# Side-chain swaps in a minibinder against response regulator MprA

Target, MprA from Gammaproteobacteria: MSINALLIEDDSDLAEAIADYMELDGFEFDFAYNGSAGLNLALEGRYDIILTDINMPKIDGLDVCQSLRHQGVTTPILMLTARDTLQDKIAGFEVGSDDYLVKPFAMEELKVRLMALIRRSQGSVTSLSVADLKLDLDKHQALRDGKLLRLSPVCWRMLVMLVRNSPNVVSKAKLEEAWEDEMPSSDSVKAHLFKLRQVVDAPFDSKLIHTVHGIGVVLHEEPS

Starting binder: SRYRNQEVVRFSDRTPADRAFARRHRALVDSMGGGELDAAFVARINRALEEGDWAEIERLRAEA

The predicted pose of the binder on its target:
């Protein structure tokens, strides 16, 4: 089983050494030598784990983490830090990082911490629910009031996105990420939302999927 | 550095030679007993492997 990892580190020898060491444990590292390139990769790609140095010129690891969390990226992030301060740890927690490791470090300690974060992320949610809607993320199956829903892959990904963000509104641009490799259009979003509503809402007494005109789509149980 | 003049390196762009290098790197680091690796030592490891400097590799093992 391979692990898709991103490393953001301006020390090229350290970056290459980490990637080379971890490859035998199934880590497939992309890496960027600066925060700007790293942020672009993190937003473009789908990574199981992000490893970033804090201290980088211009865009540092705290900036990267803050930007990613602002855009709804929940990928676990481990920060590499020069052995300093309570201040750095506090700043990292405030921007949403998941763990720290002080330099210098043993490669085995880095591996153990990365694996722990990956394991926690993968095992943290196997099902989601809103009202009588239940999603089994392992089986890619949705039940509403105990009835199995038949969903296309795109509709499934849209539904997961809506449920994960409930009760917050999800923008049209965010919903388009459900297409993965395809070029989305507004007609395509509208068509897939229609299909999704025909499966999730139309057969049932209550409606969960609501359009917020000019903003996006939300999934929640309306108050009666 | 094996990736001079690049801002980004993708795993998909790695060659069989890169993978062979990674195996040699891992074997050397494992032979050193798992201690902390500072930046200077990491740079020496990388350079010794890149240059095929067998005498430096043996020195690195002895220093660990």
């Amino acid at each position: 089983m391979s692990i898709n990892a991103l490393l953001i580190e301006d020390d090229s020898d350290l970056a290459e050494a980490i990637a080379d060491y971890m490859e035998l444990d199934g880590f497939e590292f992309d890496f960027a030598y600066n925060g700007s390139a790293g942020l672009n990769l993190a937003l473009e790609g789908r990574y199981d784990i992000i490893l970033t140095d804090i201290n980088m010129p211009k865009i540092d690891g705290l900036d990267v983490c803050q930007s990613l969390r602002h855009q709804g990226v929940t990928t676990p992030i481990l920060m590499l830090t020069a052995r300093d301060t309570l201040q750095d740890k506090i700043a990292g927690f405030e921007v949403g990082s998941d763990d720290y490791l002080v330099k210098p470090f043993a490669m085995e300690e880095l591996k153990v911490r990365l694996m722990a974060l990956i394991r926690r992320s993968q095992g943290s949610v196997t099902s989601l629910s809103v009202a009588d809607l239940k999603l089994d993320l392992d089986k890619h199956q949705a039940l509403r009031d105990g009835k199995l829903l038949r969903l296309s892959p795109v509709c499934w990904r849209m539904l997961v996105m809506l449920v994960r963000n409930s009760p917050n509104v999800v923008s049209k641009a965010k919903l388009e990420e459900a297409w993965e490799d395809e070029m989305p259009s507004s007609d395509s979003v509208k068509a897939h939302l229609f299909k999704l509503r025909q499966v999730v809402d139309a057969p049932f007494d209550s409606k969960l999927i609501h359009t917020v005109h000019g903003i996006g789509v939300v999934l929640h149980e309306e108050p009666s | 550095s094996r990736y001079r003049n690049q801002e980004v390196v993708r795993f998909s762009d790695r060659t069989p030679a890169d993978r062979a290098f990674a195996r040699r790197h891992r074997a050397l680091v494992d032979s050193m007993g798992g201690g902390e690796l500072d930046a200077a030592f990491v740079a020496r490891i990388n350079r010794a492997l890149e240059e095929g400097d067998w005498a430096e590799i043996e020195r690195l093992r002895a220093e660990a």

All structures and binding effects here were computed, and none has been tested by experiment.

## Leu25 and Ser38

With leucine in place of the binder's His25 and serine in place of Asp38, binding was expected to increase. In the first helix, Leu25 kept histidine's packing against target Ala17 and Asp20 and also reached Tyr21, plausibly a good partner for a nonpolar side chain. Loop position 38 only grazed target Pro104 in either form. Neither swap was tried alone, and the pair became the template, the design on which further candidates were built.

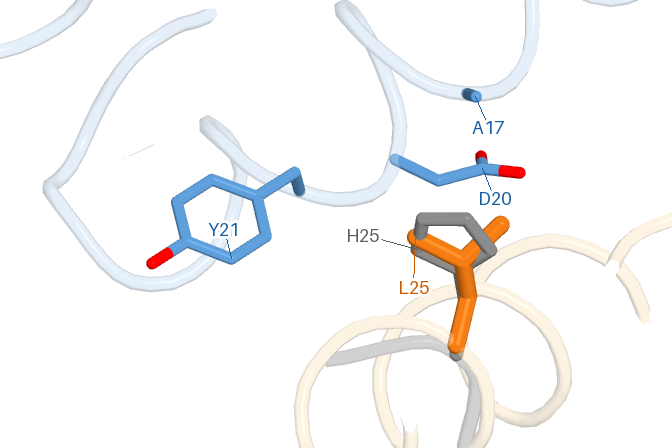
Leucine in place of His25 near target Ala17, Asp20 and Tyr21, with the old side chain gray, the new one orange and target residues blue. Throughout, dashed lines are the polar contacts of just the one model drawn; a bond that most other predictions lack is treated as absent in the text.

## Ser7 and His14

Serine in place of binder Glu7, with histidine in place of Arg14, was predicted to impair recognition severely. In the template's opening loop, Glu7 had hydrogen-bonded backbone to backbone with target Tyr33, while Arg14 formed salt bridges with Asp20 and Glu23. Histidine, shorter and mostly neutral, might not sustain those bridges, but no reliable complex emerged to show this.

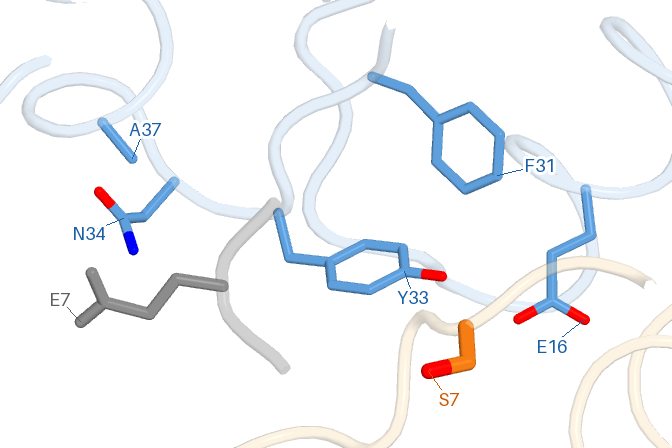
Serine in place of Glu7, overlaid on the template's pose near target Tyr33 and Asn34.

## Ile3 and Ile9

In silico, affinity declined sharply with isoleucine in place of both Tyr3 and Val9 of the binder. Tyr3 had rested on target Glu16 and Phe31, while Val9 lay against Phe31 and Tyr33 and shared a backbone hydrogen bond with Phe31. Losing the ring or crowding the valine's site could have mattered, though the candidate's placement was too uncertain to tell.

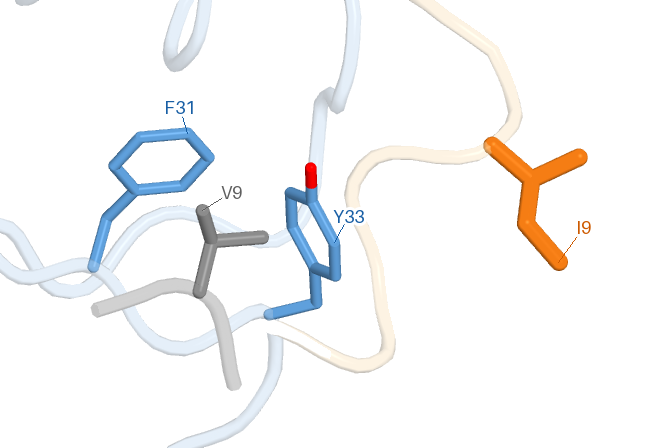
Isoleucine in place of Val9, overlaid on the template's pose beside target Phe31 and Tyr33.

## Met7 and Asp36

Methionine in place of binder Glu7 and aspartate in place of Glu36 were expected to weaken binding greatly. Glu7 had bonded to target Tyr33 through its backbone, which methionine could also do, and loop residue Glu36 had leaned on Pro104 and Phe105. The model found no convincing arrangement, and the old contacts offered no clear reason.

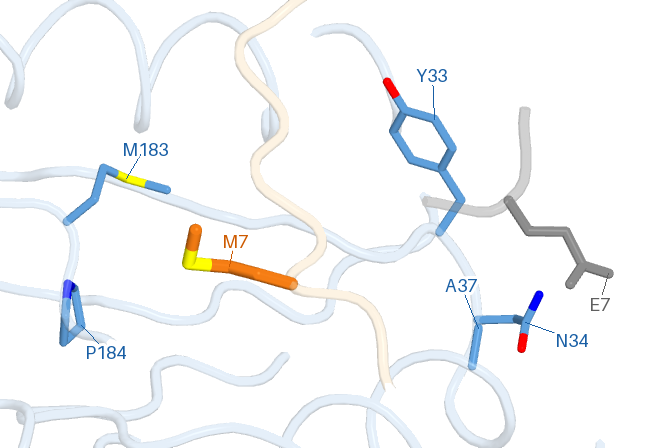
Methionine in place of Glu7, overlaid on the template's pose near target Tyr33, Asn34 and Ala37.

## Asp26 and Met36

Aspartate in place of binder Arg26, with methionine in place of Glu36, was a large predicted loss. Arg26 had packed against target Tyr21 and Leu24, hydrogen-bonded to the Tyr21 backbone and formed a salt bridge with Asp25, despite lying near the positive Lys111. A short acid would probably forfeit that reach and repel Asp25. However, the candidate could not be placed reliably, and the swap beside target Pro104 and Phe105 may have contributed.

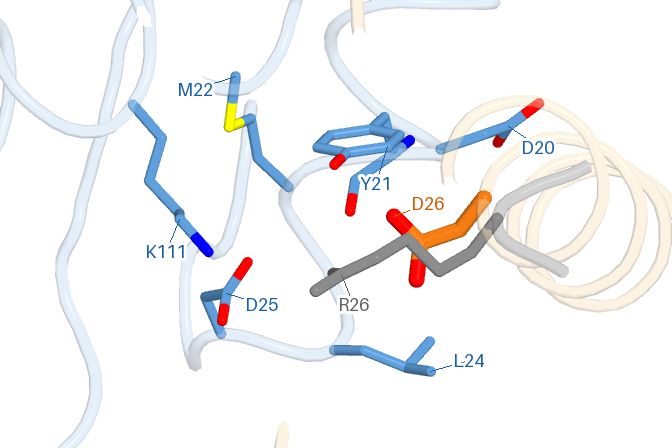
Aspartate in place of Arg26, overlaid on the template's pose near target Tyr21, Leu24, Asp25 and Lys111.

## Phe22 and Met23

With phenylalanine in place of binder Ala22 and methionine in place of Arg23, binding was expected to fall steeply. Ala22 had sat against target Asp20, whereas its helix neighbor Arg23 scarcely reached Leu24. A bulky ring may have been hard to fit beside the acid, although no dependable structure was obtained.

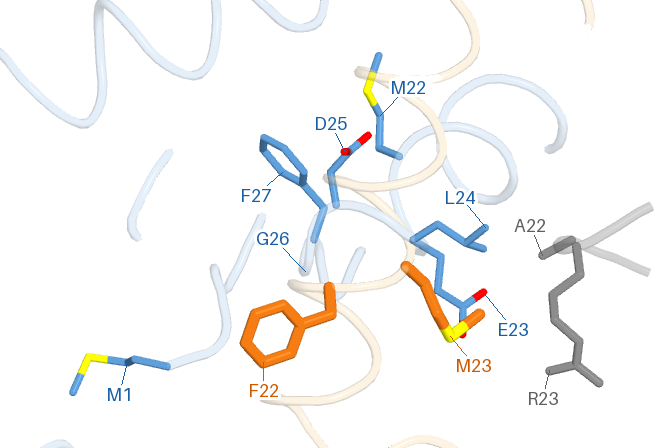
Phenylalanine in place of Ala22 and methionine in place of Arg23, overlaid on the template's pose near target Glu23, Leu24 and Asp25.

## Gly3 and Leu22

Recognition was predicted to deteriorate badly with glycine in place of binder Tyr3 and leucine in place of Ala22. Glycine removed the side chain that had covered target Glu16 and Phe31, and leucine added bulk near Asp20. Either could explain why the model settled on no credible complex.

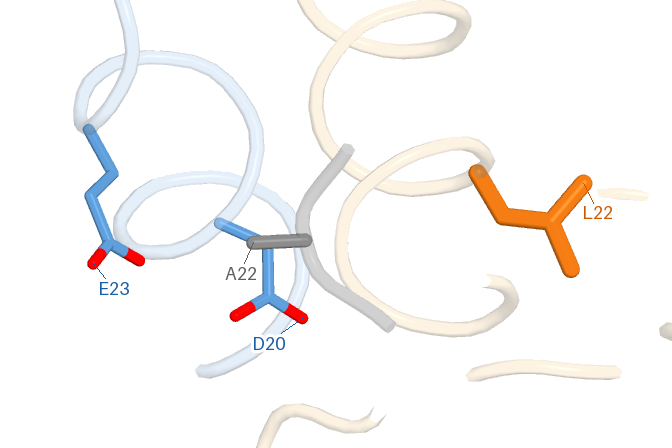
Leucine in place of Ala22, overlaid on the template's pose near target Asp20 and Glu23.

## Arg3 and Pro7

Computed affinity dropped far below the template's with arginine in place of binder Tyr3 and proline in place of Glu7. Pro7 kept the backbone bond to target Tyr33, but Arg3 found no lasting partner. The binder shifted, bringing its Arg14 onto target Phe31 while losing contacts with Glu16, Ala17 and Tyr21. Every candidate lacking Tyr3 had fared poorly, suggesting that its ring anchored the loop, though each also carried another swap.

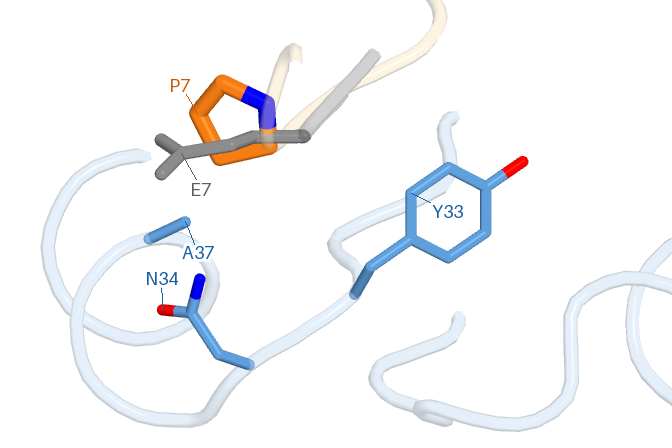
Proline in place of Glu7 near target Tyr33, Asn34 and Ala37.

## Arg7 and Ser11

Arginine in place of binder Glu7 and serine in place of Phe11 were expected to leave binding about unchanged, so the template stayed. The backbone bond to target Tyr33 survived the charge reversal, implying that position 7 needed no acid. Ser11 lost phenylalanine's packing on target Glu23, kept that on Glu28 and added a hydrogen bond to Asp30. New salt bridges from binder Arg19 to target Glu23 and Glu28 may have offset lost contacts with Ala17 and Tyr21.

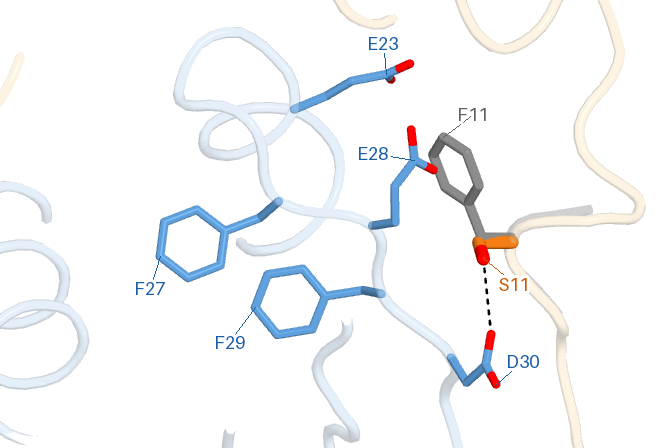
Serine in place of Phe11 near target Glu23, Glu28 and Asp30.

## Thr43 and Tyr46

Threonine in place of binder Ala43 and tyrosine in place of Asn46, both in the second helix, were a predicted gain. Thr43 extended alanine's contact with target Asp13 to Leu14. Asn46 had hydrogen-bonded to Asp13, whereas Tyr46 spread across Asp13, Glu16 and Ala17 and hydrogen-bonded to Glu16. Larger side chains with hydroxyl groups seemed to suit this partly acidic, partly nonpolar surface.

Elsewhere, binder Ser1 gained a backbone bond to target Asp13, and binder Gly35 gained bonds to Tyr21 and Met107, while binder Leu25 lost touch with Ala17 and Tyr21. This candidate became the template.

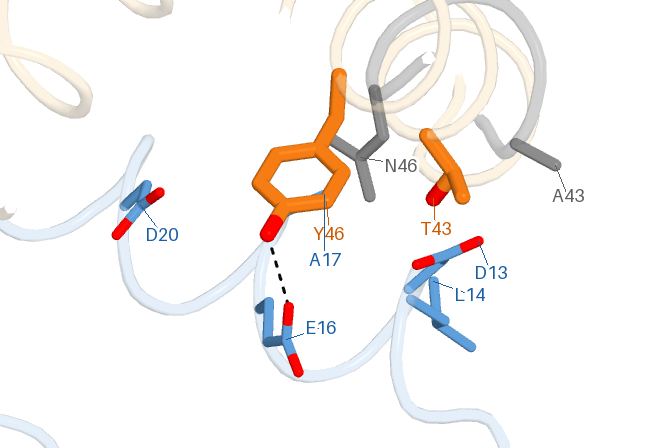
Threonine in place of Ala43 and tyrosine in place of Asn46 against target Asp13, Leu14, Glu16 and Ala17.

## Tyr37 and Gly39

With tyrosine in place of binder Leu37 and glycine in place of Ala39, binding was expected to decrease. Their backbone bonds to target Met107 and Phe105, respectively, persisted, but alanine's packing on Phe105 vanished. Losing that methyl group, perhaps with some loosening of the second helix, was a plausible cause, though the tyrosine could not be ruled out.

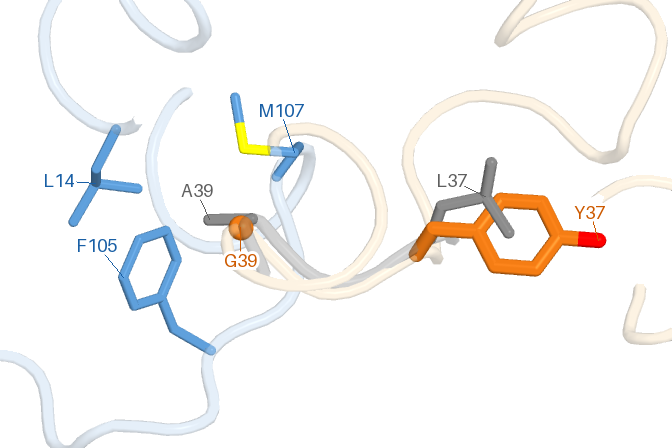
Tyrosine in place of Leu37 and glycine in place of Ala39 near target Leu14, Phe105 and Met107.

## Met37 and Gln47

Recognition was predicted to continue essentially unaltered with methionine in place of binder Leu37 and glutamine in place of Arg47. Met37 preserved the backbone bond to target Met107. Gln47 still packed on target Asp13 and traded a salt bridge for a hydrogen bond, suggesting that a neutral donor sufficed. Neither swap was kept.

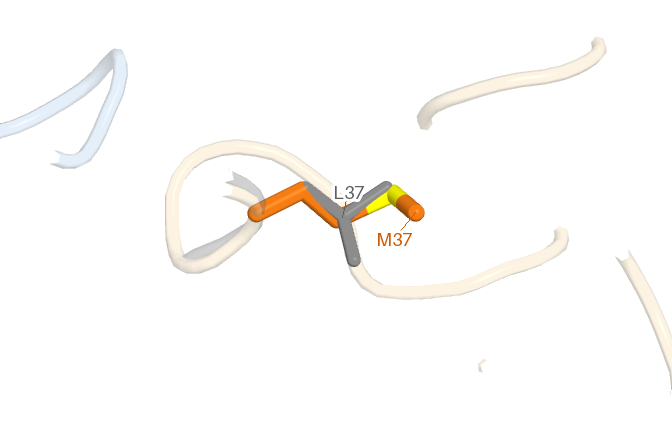
Methionine in place of Leu37, with no target residue near enough to draw.

## Leu6 and Gln46

Modeled affinity declined with leucine in place of binder Gln6 and glutamine in place of Tyr46. Position 6 only brushed target Tyr33 either way. Gln46 touched target Ala17 and hydrogen-bonded to Asp20 but gave up Asp13 and Glu16, and binder Thr43 exchanged its Leu14 contact for Ala17. The missing ring was therefore the likelier cause.

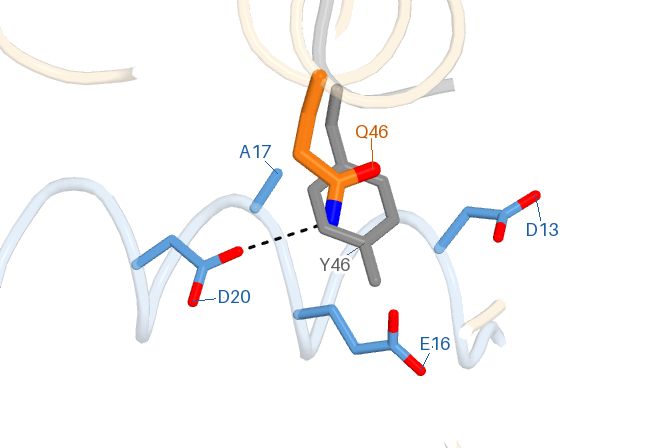
Glutamine in place of Tyr46 near target Asp13, Glu16, Ala17 and Asp20.

## Lys47 and Leu50

Lysine in place of binder Arg47 and leucine in place of Glu50 were expected to change binding little and were not adopted. Lysine maintained the salt bridge to target Asp13. Leucine removed a negative charge near that acid but made no stable contact, and binder Tyr46 lost its packing on Asp13, possibly canceling any relief.

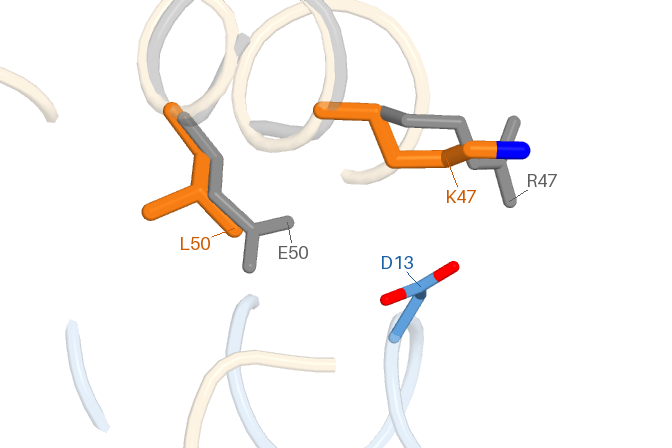
Lysine in place of Arg47 and leucine in place of Glu50 near target Asp13.

## Asn30 and Val36

Asparagine in place of binder Asp30 and valine in place of Glu36 were roughly binding-neutral in the model, and the template stood. Before and after, these positions merely skimmed target Tyr21 and Ala106, respectively, so little was apparently at stake.

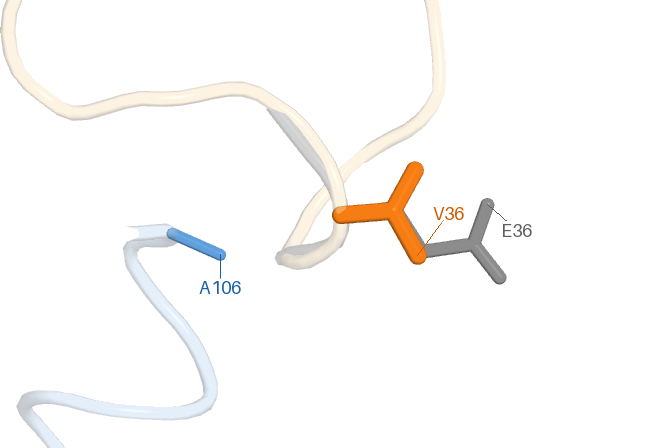
Valine in place of Glu36 near target Ala106.

## Lys2 and Phe14

With lysine in place of binder Arg2 and phenylalanine in place of Arg14, binding was expected to stay about level. Lys2 retained the backbone bond to target Glu16 and the salt bridge to Asp20. Phe14 surrendered the bridges to Asp20 and Glu23 but packed on target Phe31, perhaps in compensation. Those bridges thus appeared replaceable, so their loss alone might not explain the earlier histidine result. The template was retained.

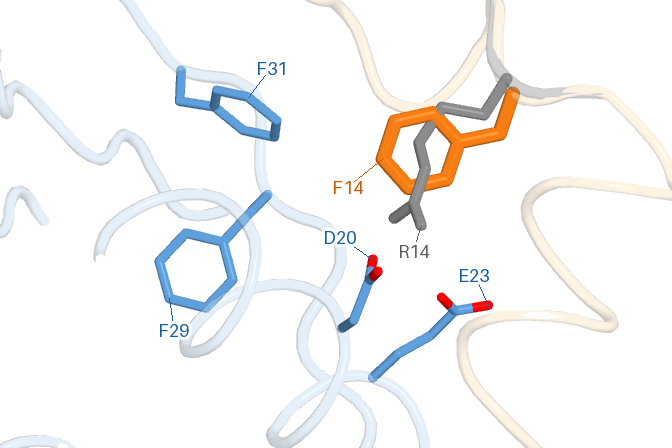
Phenylalanine in place of Arg14 near target Asp20, Glu23 and Phe31.

## What the predictions favor

The best design carried Leu25, Ser38, Thr43 and Tyr46. It had a confidently modeled interface and was predicted to bind far better than the starting binder.

Final binder: SRYRNQEVVRFSDRTPADRAFARRLRALVDSMGGGELSAAFVTRIYRALEEGDWAEIERLRAEA

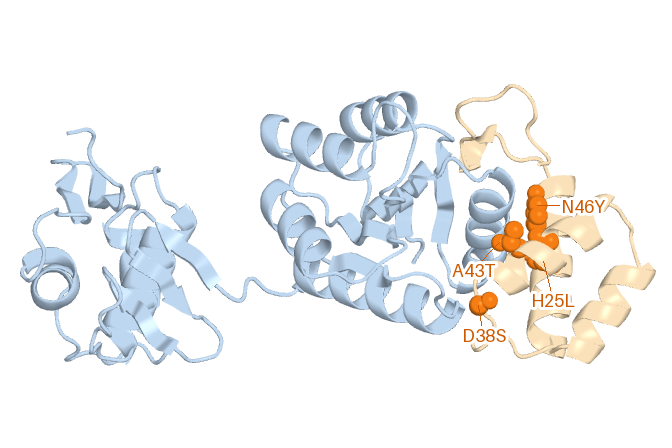
The final complex, with the target pale blue, the binder pale orange and the changed side chains as orange spheres.

The predictions favored covering the target helix from Asp13 to Asp25 with side chains that combined packing and polar contacts: threonine at binder position 43, tyrosine at 46 and arginine at 26, with leucine at 25. Binder position 2 accepted either arginine or lysine, and position 47 a base or a neutral donor.

Along target Asp30 to Tyr33, they favored backbone bonds from binder positions 7, 9 and 11, with Tyr3 and Val9 against target Phe31 and either arginine or phenylalanine at binder position 14. At target Phe105 to Glu108, they favored backbone bonds from binder positions 35, 37 and 39, with alanine's methyl group at 39.

Since all swaps came in pairs, the cautions remained inferences. The models argued against removing the binder's rings at 3 and 46, adding bulk at 22, and placing an acid at 26 or glycine at 39.